Side-chain swaps in an antibody Fv designed against a DUF551 domain-containing protein

The starting design is an antibody Fv that sits against strands and adjoining loops of a DUF551 domain-containing protein from Morganellaceae. All structures and binding effects here are computed, not measured.

Target sequence: MQGTNWVKVSEGLPKDYMVVLTKNNGAIVRAIFIHDEEKNPTFIHFSRNGKRRILGDVTEWYSPINARG

Starting design: VH: EVQLVQSGAEVKKPGSSVKVSCKASGGTSIVYIVSWVRQAPGQGLEWMGGIIPVVDNINYAQKFQGRVTITADESTSTAYMELSSLRSEDTAVYYCARLELGAKIFRISWGQGTLVTVSS VL: NFMLTQPHSVSESPGKTVTISCTRSSGSIRKNYLYWYQQRPGSAPTTVIYRHDNRQSGVPDRFSGSIDSSSNSASLTISGLKTEDEADYYCQSAGPLFENSVFGGGTKLTVL

Modelled complex:
């Protein structure tokens, strides 16, 4: 992924409803970013079978189209 | 503003299936939700399920699990809901509703509704 | 698993204020987002209030939504009632991605 800038979660978050790549425990995982009903930043992964998983250990994120919020 | 146009009314026999379409125009977001809601005559609104096409995420209400199939074709901006094993109790107006996620203005748009009549 | 309970009907005179309640049977009313829809006879629903208390664009400011944690309920308040407000009103609870949505039973508003 040359020529791309991963953003550290400590330095910035995506805008709500962006589809991003995340670094999560050493793996690259695709997620939708939202703020939940309590305004907590949340990265949600969707598996191919439709299951949702909240990613707990996201360190960095990247969006090739709408990266900066 | 997103506009939703649904397919026309249908009359079906018990045991058959129906597939209702919901075509969007004016949508600009890559991430959007389409929900399906029905309303039997004289009754309230009932959520059937929804789809987030960009992540291929589909959720069904437990009542309809196994009988409903929700799909989307992003190339034609059209969502579909198929209900199988139809019974007279499935006679209802079927609505689609769409939310553009990440749009500047939060707006939920509704289709005009599709009457499905199940009769022998 | 929870239900949203609305009164079956409410009525009030033109120019007055009416409040339609929506009470959640279990879990906090704030656990999920709360929406309000208007449905005039023979028409599709339209959105009035989104995410508890925000008016959808184009909705008159005499419509307002609120949440009361002590009664575990939401309210749609309509001031300055007009005859055109006569409709069915539905509350809906849903997550930020509209997952696991629940509708209230609906309330028929009569303006006499």
């Amino acid at each position: 992924m040359q020529g791309t800038n991963w953003v550290k979660v400590s330095e910035g978050l995506p805008k709500d409803y962006m589809v991003v790549l995340t670094k999560n425990n050493g793996a690259i995982v695709r997620a939708i970013f939202i703020h939940d009903e309590e305004k907590n930043p949340t990265f949600i992964h969707f598996s191919r079978n439709g299951k949702r998983r909240i990613l707990g250990d996201v360190t960095e994120w990247y969006s090739p189209i709408n990266a900066r919020g | 503003e997103v506009q939703l146009v649904q397919s026309g009314a249908e009359v079906k026999k018990p045991g058959s299936s129906v597939k209702v379409s919901c075509k969007a125009s004016g949508g600009t977001s890559i991430v959007y939700i389409v929900s399906w809601v029905r309303q039997a005559p004289g009754q309230g609104l009932e959520w059937m399920g929804g789809i987030i096409p960009v992540v291929d995420n589909i959720n069904y209400a437990q009542k309809f699990q196994g009988r409903v199939t929700i799909t989307a074709d992003e190339s034609t901006s059209t969502a579909y809901m198929e209900l199988s094993s139809l019974r007279s109790e499935d006679t209802a107006v079927y609505y689609c509703a769409r939310l553009e996620l990440g749009a500047k203005i939060f707006r939920i748009s509704w289709g005009q509704g599709t009457l499905v009549t199940v009769s022998s | 698993n929870f239900m949203l309970t609305q009164p079956h009907s409410v009525s009030e005179s033109p120019g007055k204020t009416v409040t339609i309640s929506c009470t959640r049977s279990s879990g906090s009313i704030r656990k999920n987002y709360l929406y309000w829809y208007q449905q005039r006879p023979g028409s599709a629903p339209t959105t009035v209030i989104y995410r508890h208390d925000n008016r959808q664009s184009g909705v008159p400011d005499r419509f307002s939504g609120s949440i009361d944690s002590s009664s575990n309920s939401a309210s749609l308040t309509i001031s300055g009632l007009k005859t055109e407000d006569e409709a069915d009103y539905y509350c809906q609870s849903a997550g930020p991605l509209f997952e696991n949505s629940v509708f209230g039973g609906g309330t028929k508003l009569t303006v006499l």

Binder residues carry H: (heavy chain) or L: (light chain), target residues have no prefix, and numbering is sequential along each chain. H:V55, H:L101, L:P96 and L:L97 cover a largely hydrophobic patch formed by Y17, I32, I34 and F46. Around it, L:R51 hydrogen-bonds to Y17, H:N57 to R52 and the G50 backbone, and the H:V54 backbone to R30, while L:E99 forms a salt bridge with R52. This design is the first lead, and each candidate is built from the current lead.

The first candidate is H:G102V+L:K31Y+L:P96Y. H:G102 grazes D16 and Y17, L:K31 grazes E37, and L:P96 rests on I34 and E37 while its backbone hydrogen-bonds to Y17. Versus the current lead, the candidate is predicted to bind far worse. No reliable pose emerges; the larger side chains may not fit.

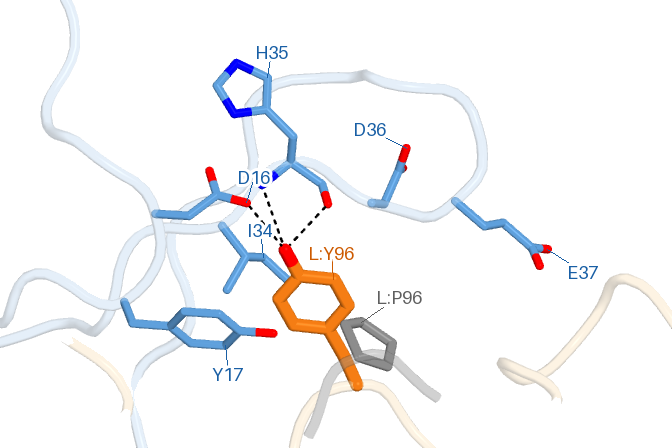
L:P96Y near Y17, I34 and E37, with the old side chain gray, the new one orange and target residues blue. In every panel, a dashed line is a polar contact in that particular model; a bond that most other predictions lack is treated as absent in the text.

L:R51W replaces the arginine that hydrogen-bonds to Y17. With it installed, the Fv is expected to prove a far inferior binder. Its placement is uncertain, but a rigid indole probably cannot reproduce the arginine's polar contact.

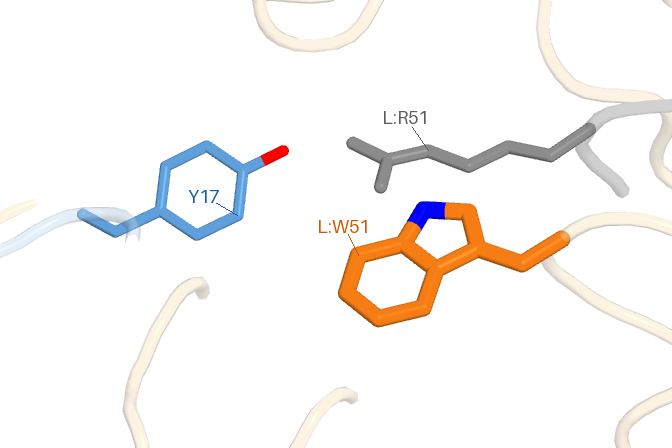
L:R51W beside Y17.

H:V55I+H:N57M+L:P96N changes the valine on I32 and F46, the asparagine at F46, G50 and R52, and the proline on I34 and E37. Carrying these swaps, the Fv is predicted to bind far worse than the current lead. No dependable complex is available to apportion the loss.

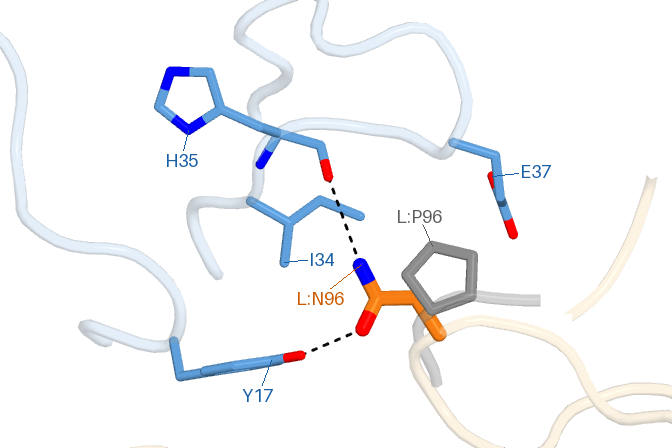
L:P96N near Y17, I34 and E37.

H:N57V+H:G102V+L:P96L revisits the positions facing F46, D16 and I34, respectively. It yields a binder expected to grip the target far less firmly. The binding mode is unresolved, though valine cannot make the side-chain hydrogen bonds of H:N57, which may contribute.

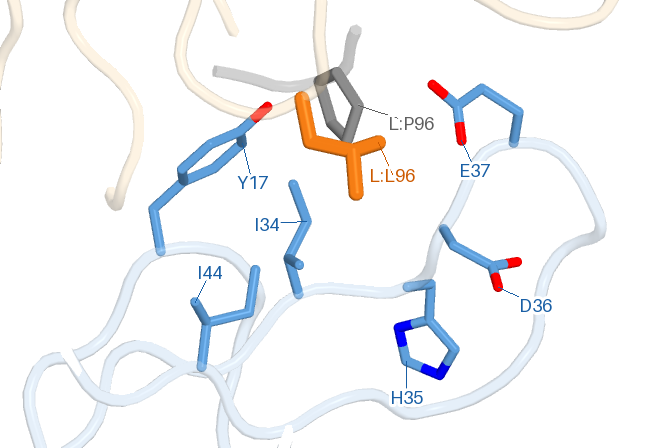
L:P96L near Y17, I34, E37 and I44.

The H:N57K+L:E99G candidate replaces the hydrogen-bond and salt-bridge partners of R52. It is predicted to be the weaker binder. No pose is trustworthy, but adding a positive charge and removing a negative one near an arginine is plausibly unfavorable.

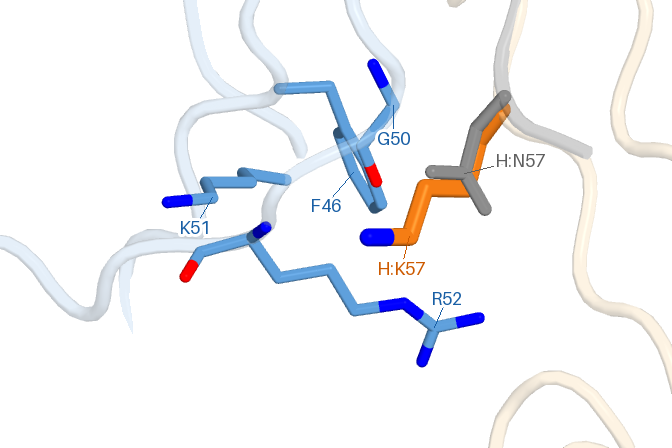
H:N57K laid onto the earlier design's pose, near F46, G50, K51 and R52.

H:N57E+L:N32K alters the same R52 partner at H:57 and an asparagine that brushes E37. Versus the current lead, modelled binding is worse. Both new charges look complementary to the target, and without a reliable pose the loss is unexplained.

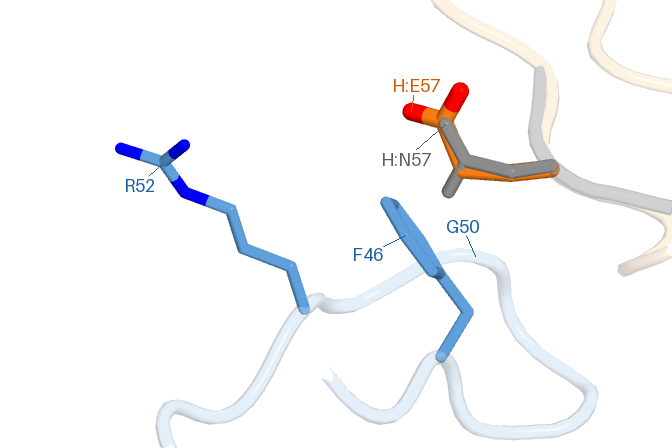
H:N57E near F46, G50 and R52.

L:Y33K+L:L97Y replaces the tyrosine against E37 and the leucine against Y17, F46 and R52. With both installed, the Fv is predicted to be a far inferior binder. It has no well-defined placement; losing the ring at L:33 or burying a hydroxyl at L:97 could be responsible.

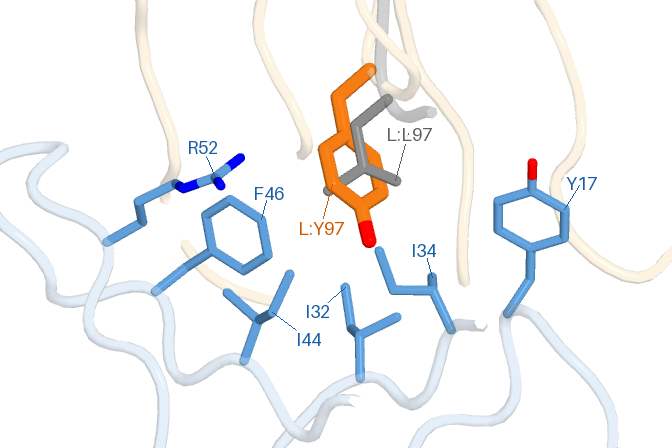
L:L97Y among Y17, I32, I34, F46 and R52.

L:P96V changes only the proline on I34 and E37. Carrying it, the Fv is predicted to bind better, and it becomes the current lead. Valine contacts I34, D36 and E37, its backbone hydrogen-bonds to E37 instead of Y17, and H:V31 now meets Y17 and I32. A compact branched residue without proline's backbone constraint may let the Fv seat more closely.

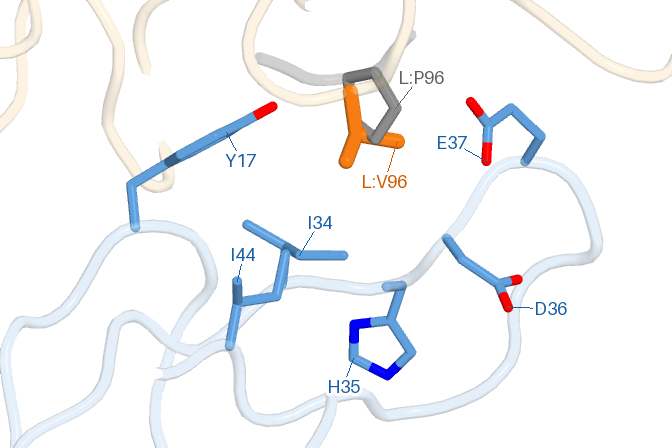
L:P96V near Y17, I34, D36 and E37.

H:V31I+H:A103P alters the valine on Y17 and I32 and an alanine on K15. The resulting binder is expected to grip less firmly than the current lead. Isoleucine adds V19 and proline retains K15, but H:I52 leaves F46 and H:V54 leaves V19. The local gain may come at the expense of the neighboring loop.

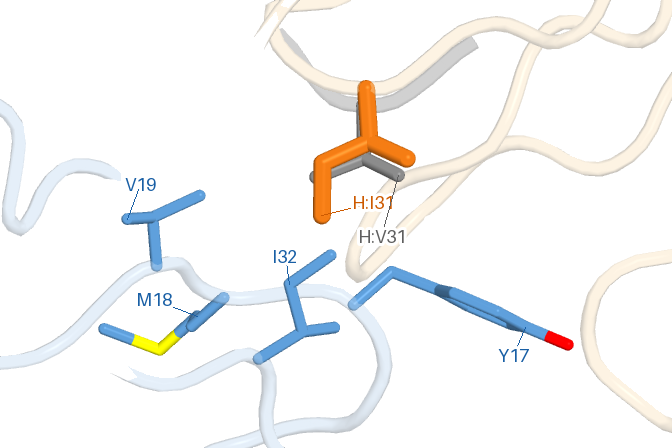
H:V31I near Y17, V19 and I32.

The H:I30L+H:V54Q candidate changes residues that skim V19 and rest on it, respectively. It is computed to be much the weaker binder. Leucine makes no persistent contact, glutamine hydrogen-bonds to R30 only through its backbone, and H:V31 loses I32 while H:I52 loses F46. The lost hydrophobic packing probably outweighs gains elsewhere.

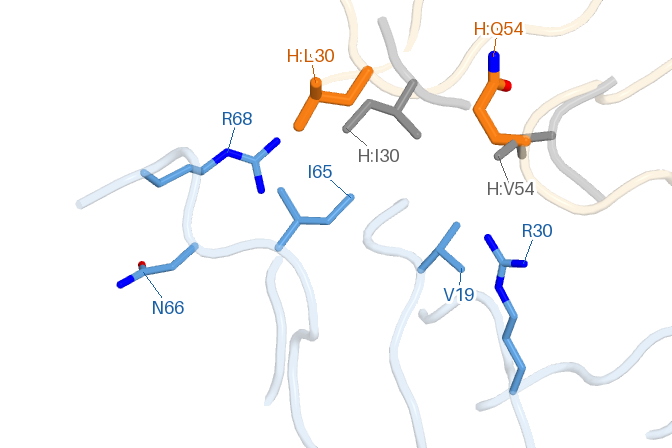
H:I30L+H:V54Q near V19, R30 and I65.

H:I58T+L:L97F replaces an isoleucine with no lasting target contact and the leucine now on Y17 and F46. Versus the current lead, it is predicted to bind better, and both swaps are kept. Phenylalanine covers I32, I34 and F46, threonine just reaches G50, and H:N57 gains packing against G50 and a hydrogen bond to the K51 backbone. The ring's fit to the hydrophobic patch is a likely cause, although neither swap is tested alone.

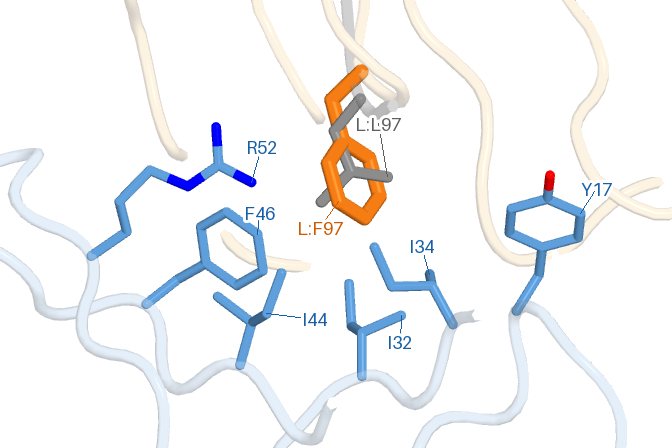
L:L97F among Y17, I32, I34 and F46.

H:N57H+L:N32R+L:F97W changes the asparagine at F46, G50 and K51, the asparagine bordering E37, and the phenylalanine on I32, I34 and F46. With these installed, the Fv is expected to prove far inferior. Tryptophan additionally reaches Y17 and I44, histidine keeps the hydrogen bond to G50 but not to K51, and arginine still only brushes E37. Broader contact evidently need not mean better fit; crowding or the lost bond may matter.

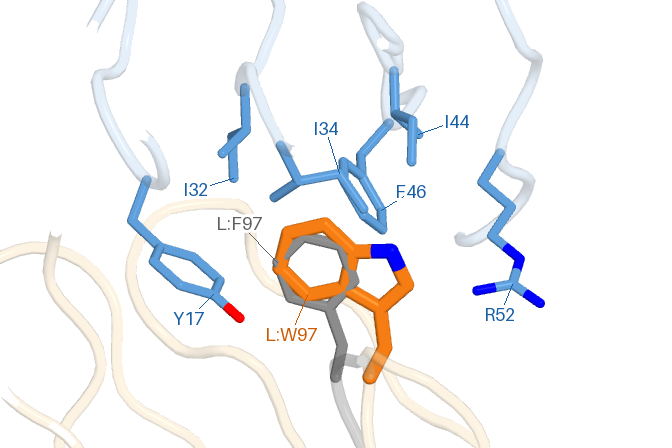
L:F97W among Y17, I32, I34, I44 and F46.

H:V55S+L:V96H replaces one valine on I32 and F46 and another on I34, D36 and E37. Carrying both swaps, the Fv binds far worse than the current lead in the prediction. Serine makes only glancing contacts. Histidine keeps its packing partners but hydrogen-bonds to Y17 instead of E37, and L:Y33 loses E37. Reduced hydrophobic cover on I32 and F46 probably contributes.

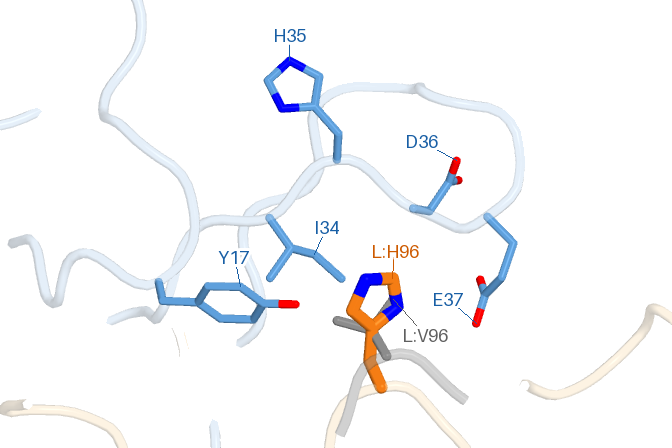
L:V96H near Y17, I34, D36 and E37.

H:S29G removes a side chain with no stable target contact. It yields a binder predicted to grip less firmly than the current lead. L:V96 and L:F97 gain contacts, but H:V31 loses I32, and H:N57 loses its G50 packing and K51 hydrogen bond. Glycine may act indirectly by loosening the heavy-chain loop.

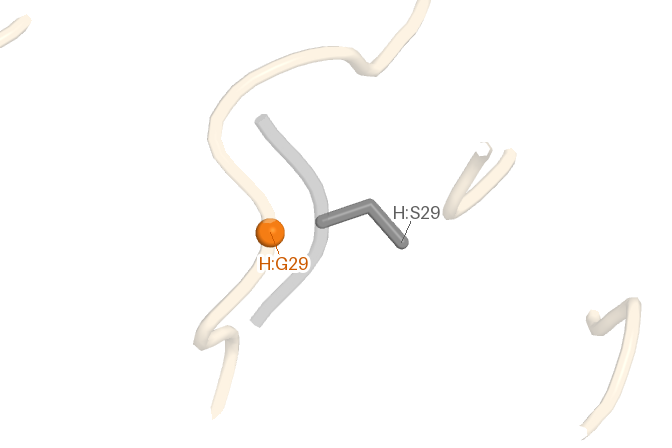
H:S29G, with no target residue close enough to be drawn.

The L:E99I candidate replaces the glutamate that pairs with R52 but also lies near the like-charged E37. It is predicted to be by far the weaker binder. Isoleucine hardly reaches F46 and R52, L:V96 no longer packs against D36 and E37, and H:V31 loses I32. The salt bridge appears to be worth more than any relief from repulsion.

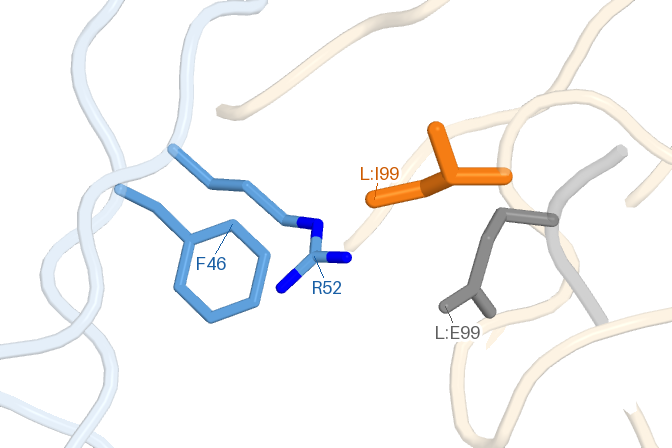
L:E99I near F46 and R52.

H:L99A+H:A103Q+H:K104N changes CDR-H3 residues that have no sustained target contact in the current lead. Versus that lead, it is predicted to bind better, and all three swaps are kept. Glutamine lies against K15, while the other two still make no steady contact. L:V96 regains its backbone hydrogen bond to Y17, which L:F97 now also touches. The K15 contact or a reshaped loop could explain the gain.

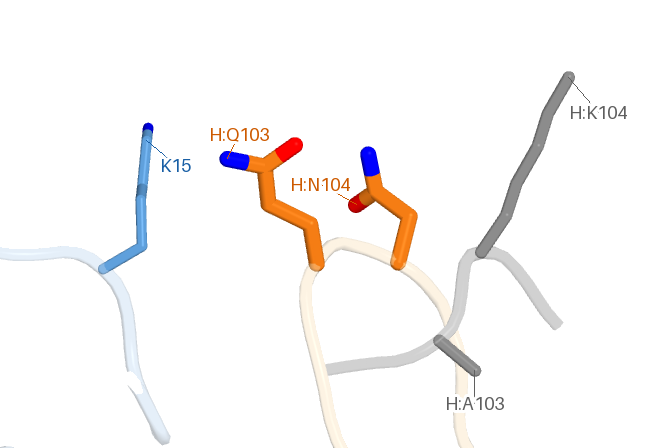
H:A103Q+H:K104N near K15, with the old binder laid onto the new pose.

The best design overall carries H:I58T+H:L99A+H:A103Q+H:K104N+L:P96V+L:L97F. It is predicted to bind far better than the starting design, with a confidently modelled interface.

Final design: VH: EVQLVQSGAEVKKPGSSVKVSCKASGGTSIVYIVSWVRQAPGQGLEWMGGIIPVVDNTNYAQKFQGRVTITADESTSTAYMELSSLRSEDTAVYYCARAELGQNIFRISWGQGTLVTVSS VL: NFMLTQPHSVSESPGKTVTISCTRSSGSIRKNYLYWYQQRPGSAPTTVIYRHDNRQSGVPDRFSGSIDSSSNSASLTISGLKTEDEADYYCQSAGVFFENSVFGGGTKLTVL

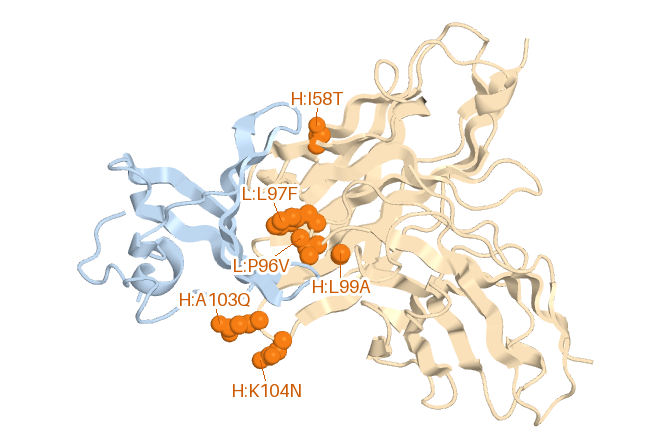
The whole final complex, with the target pale blue, the binder pale orange and side chains that differ from the start as orange spheres.

For this target, the predictions favor well-fitted hydrophobic cover over Y17, I32, I34, I44 and F46: phenylalanine at L:97 and valine at L:96, supported by the aliphatic H:V31, H:I52, H:V55 and H:L101. At the edges they favor arginine at L:51 for Y17 and glutamate at L:99 for R52, both backed by single swaps, as is valine at L:96. Support for L:F97, H:V55, H:N57 beside F46, L:Y33 on E37 and H:Q103 on K15 is less direct, since these positions change only in combinations. The predictions disfavor hydrophobic replacements for L:R51 or L:E99, and glycine at H:29. More tentatively, they argue against replacing H:N57, placing polar residues at H:54 or H:55, using larger or polar residues at L:96, and enlarging L:97 beyond phenylalanine.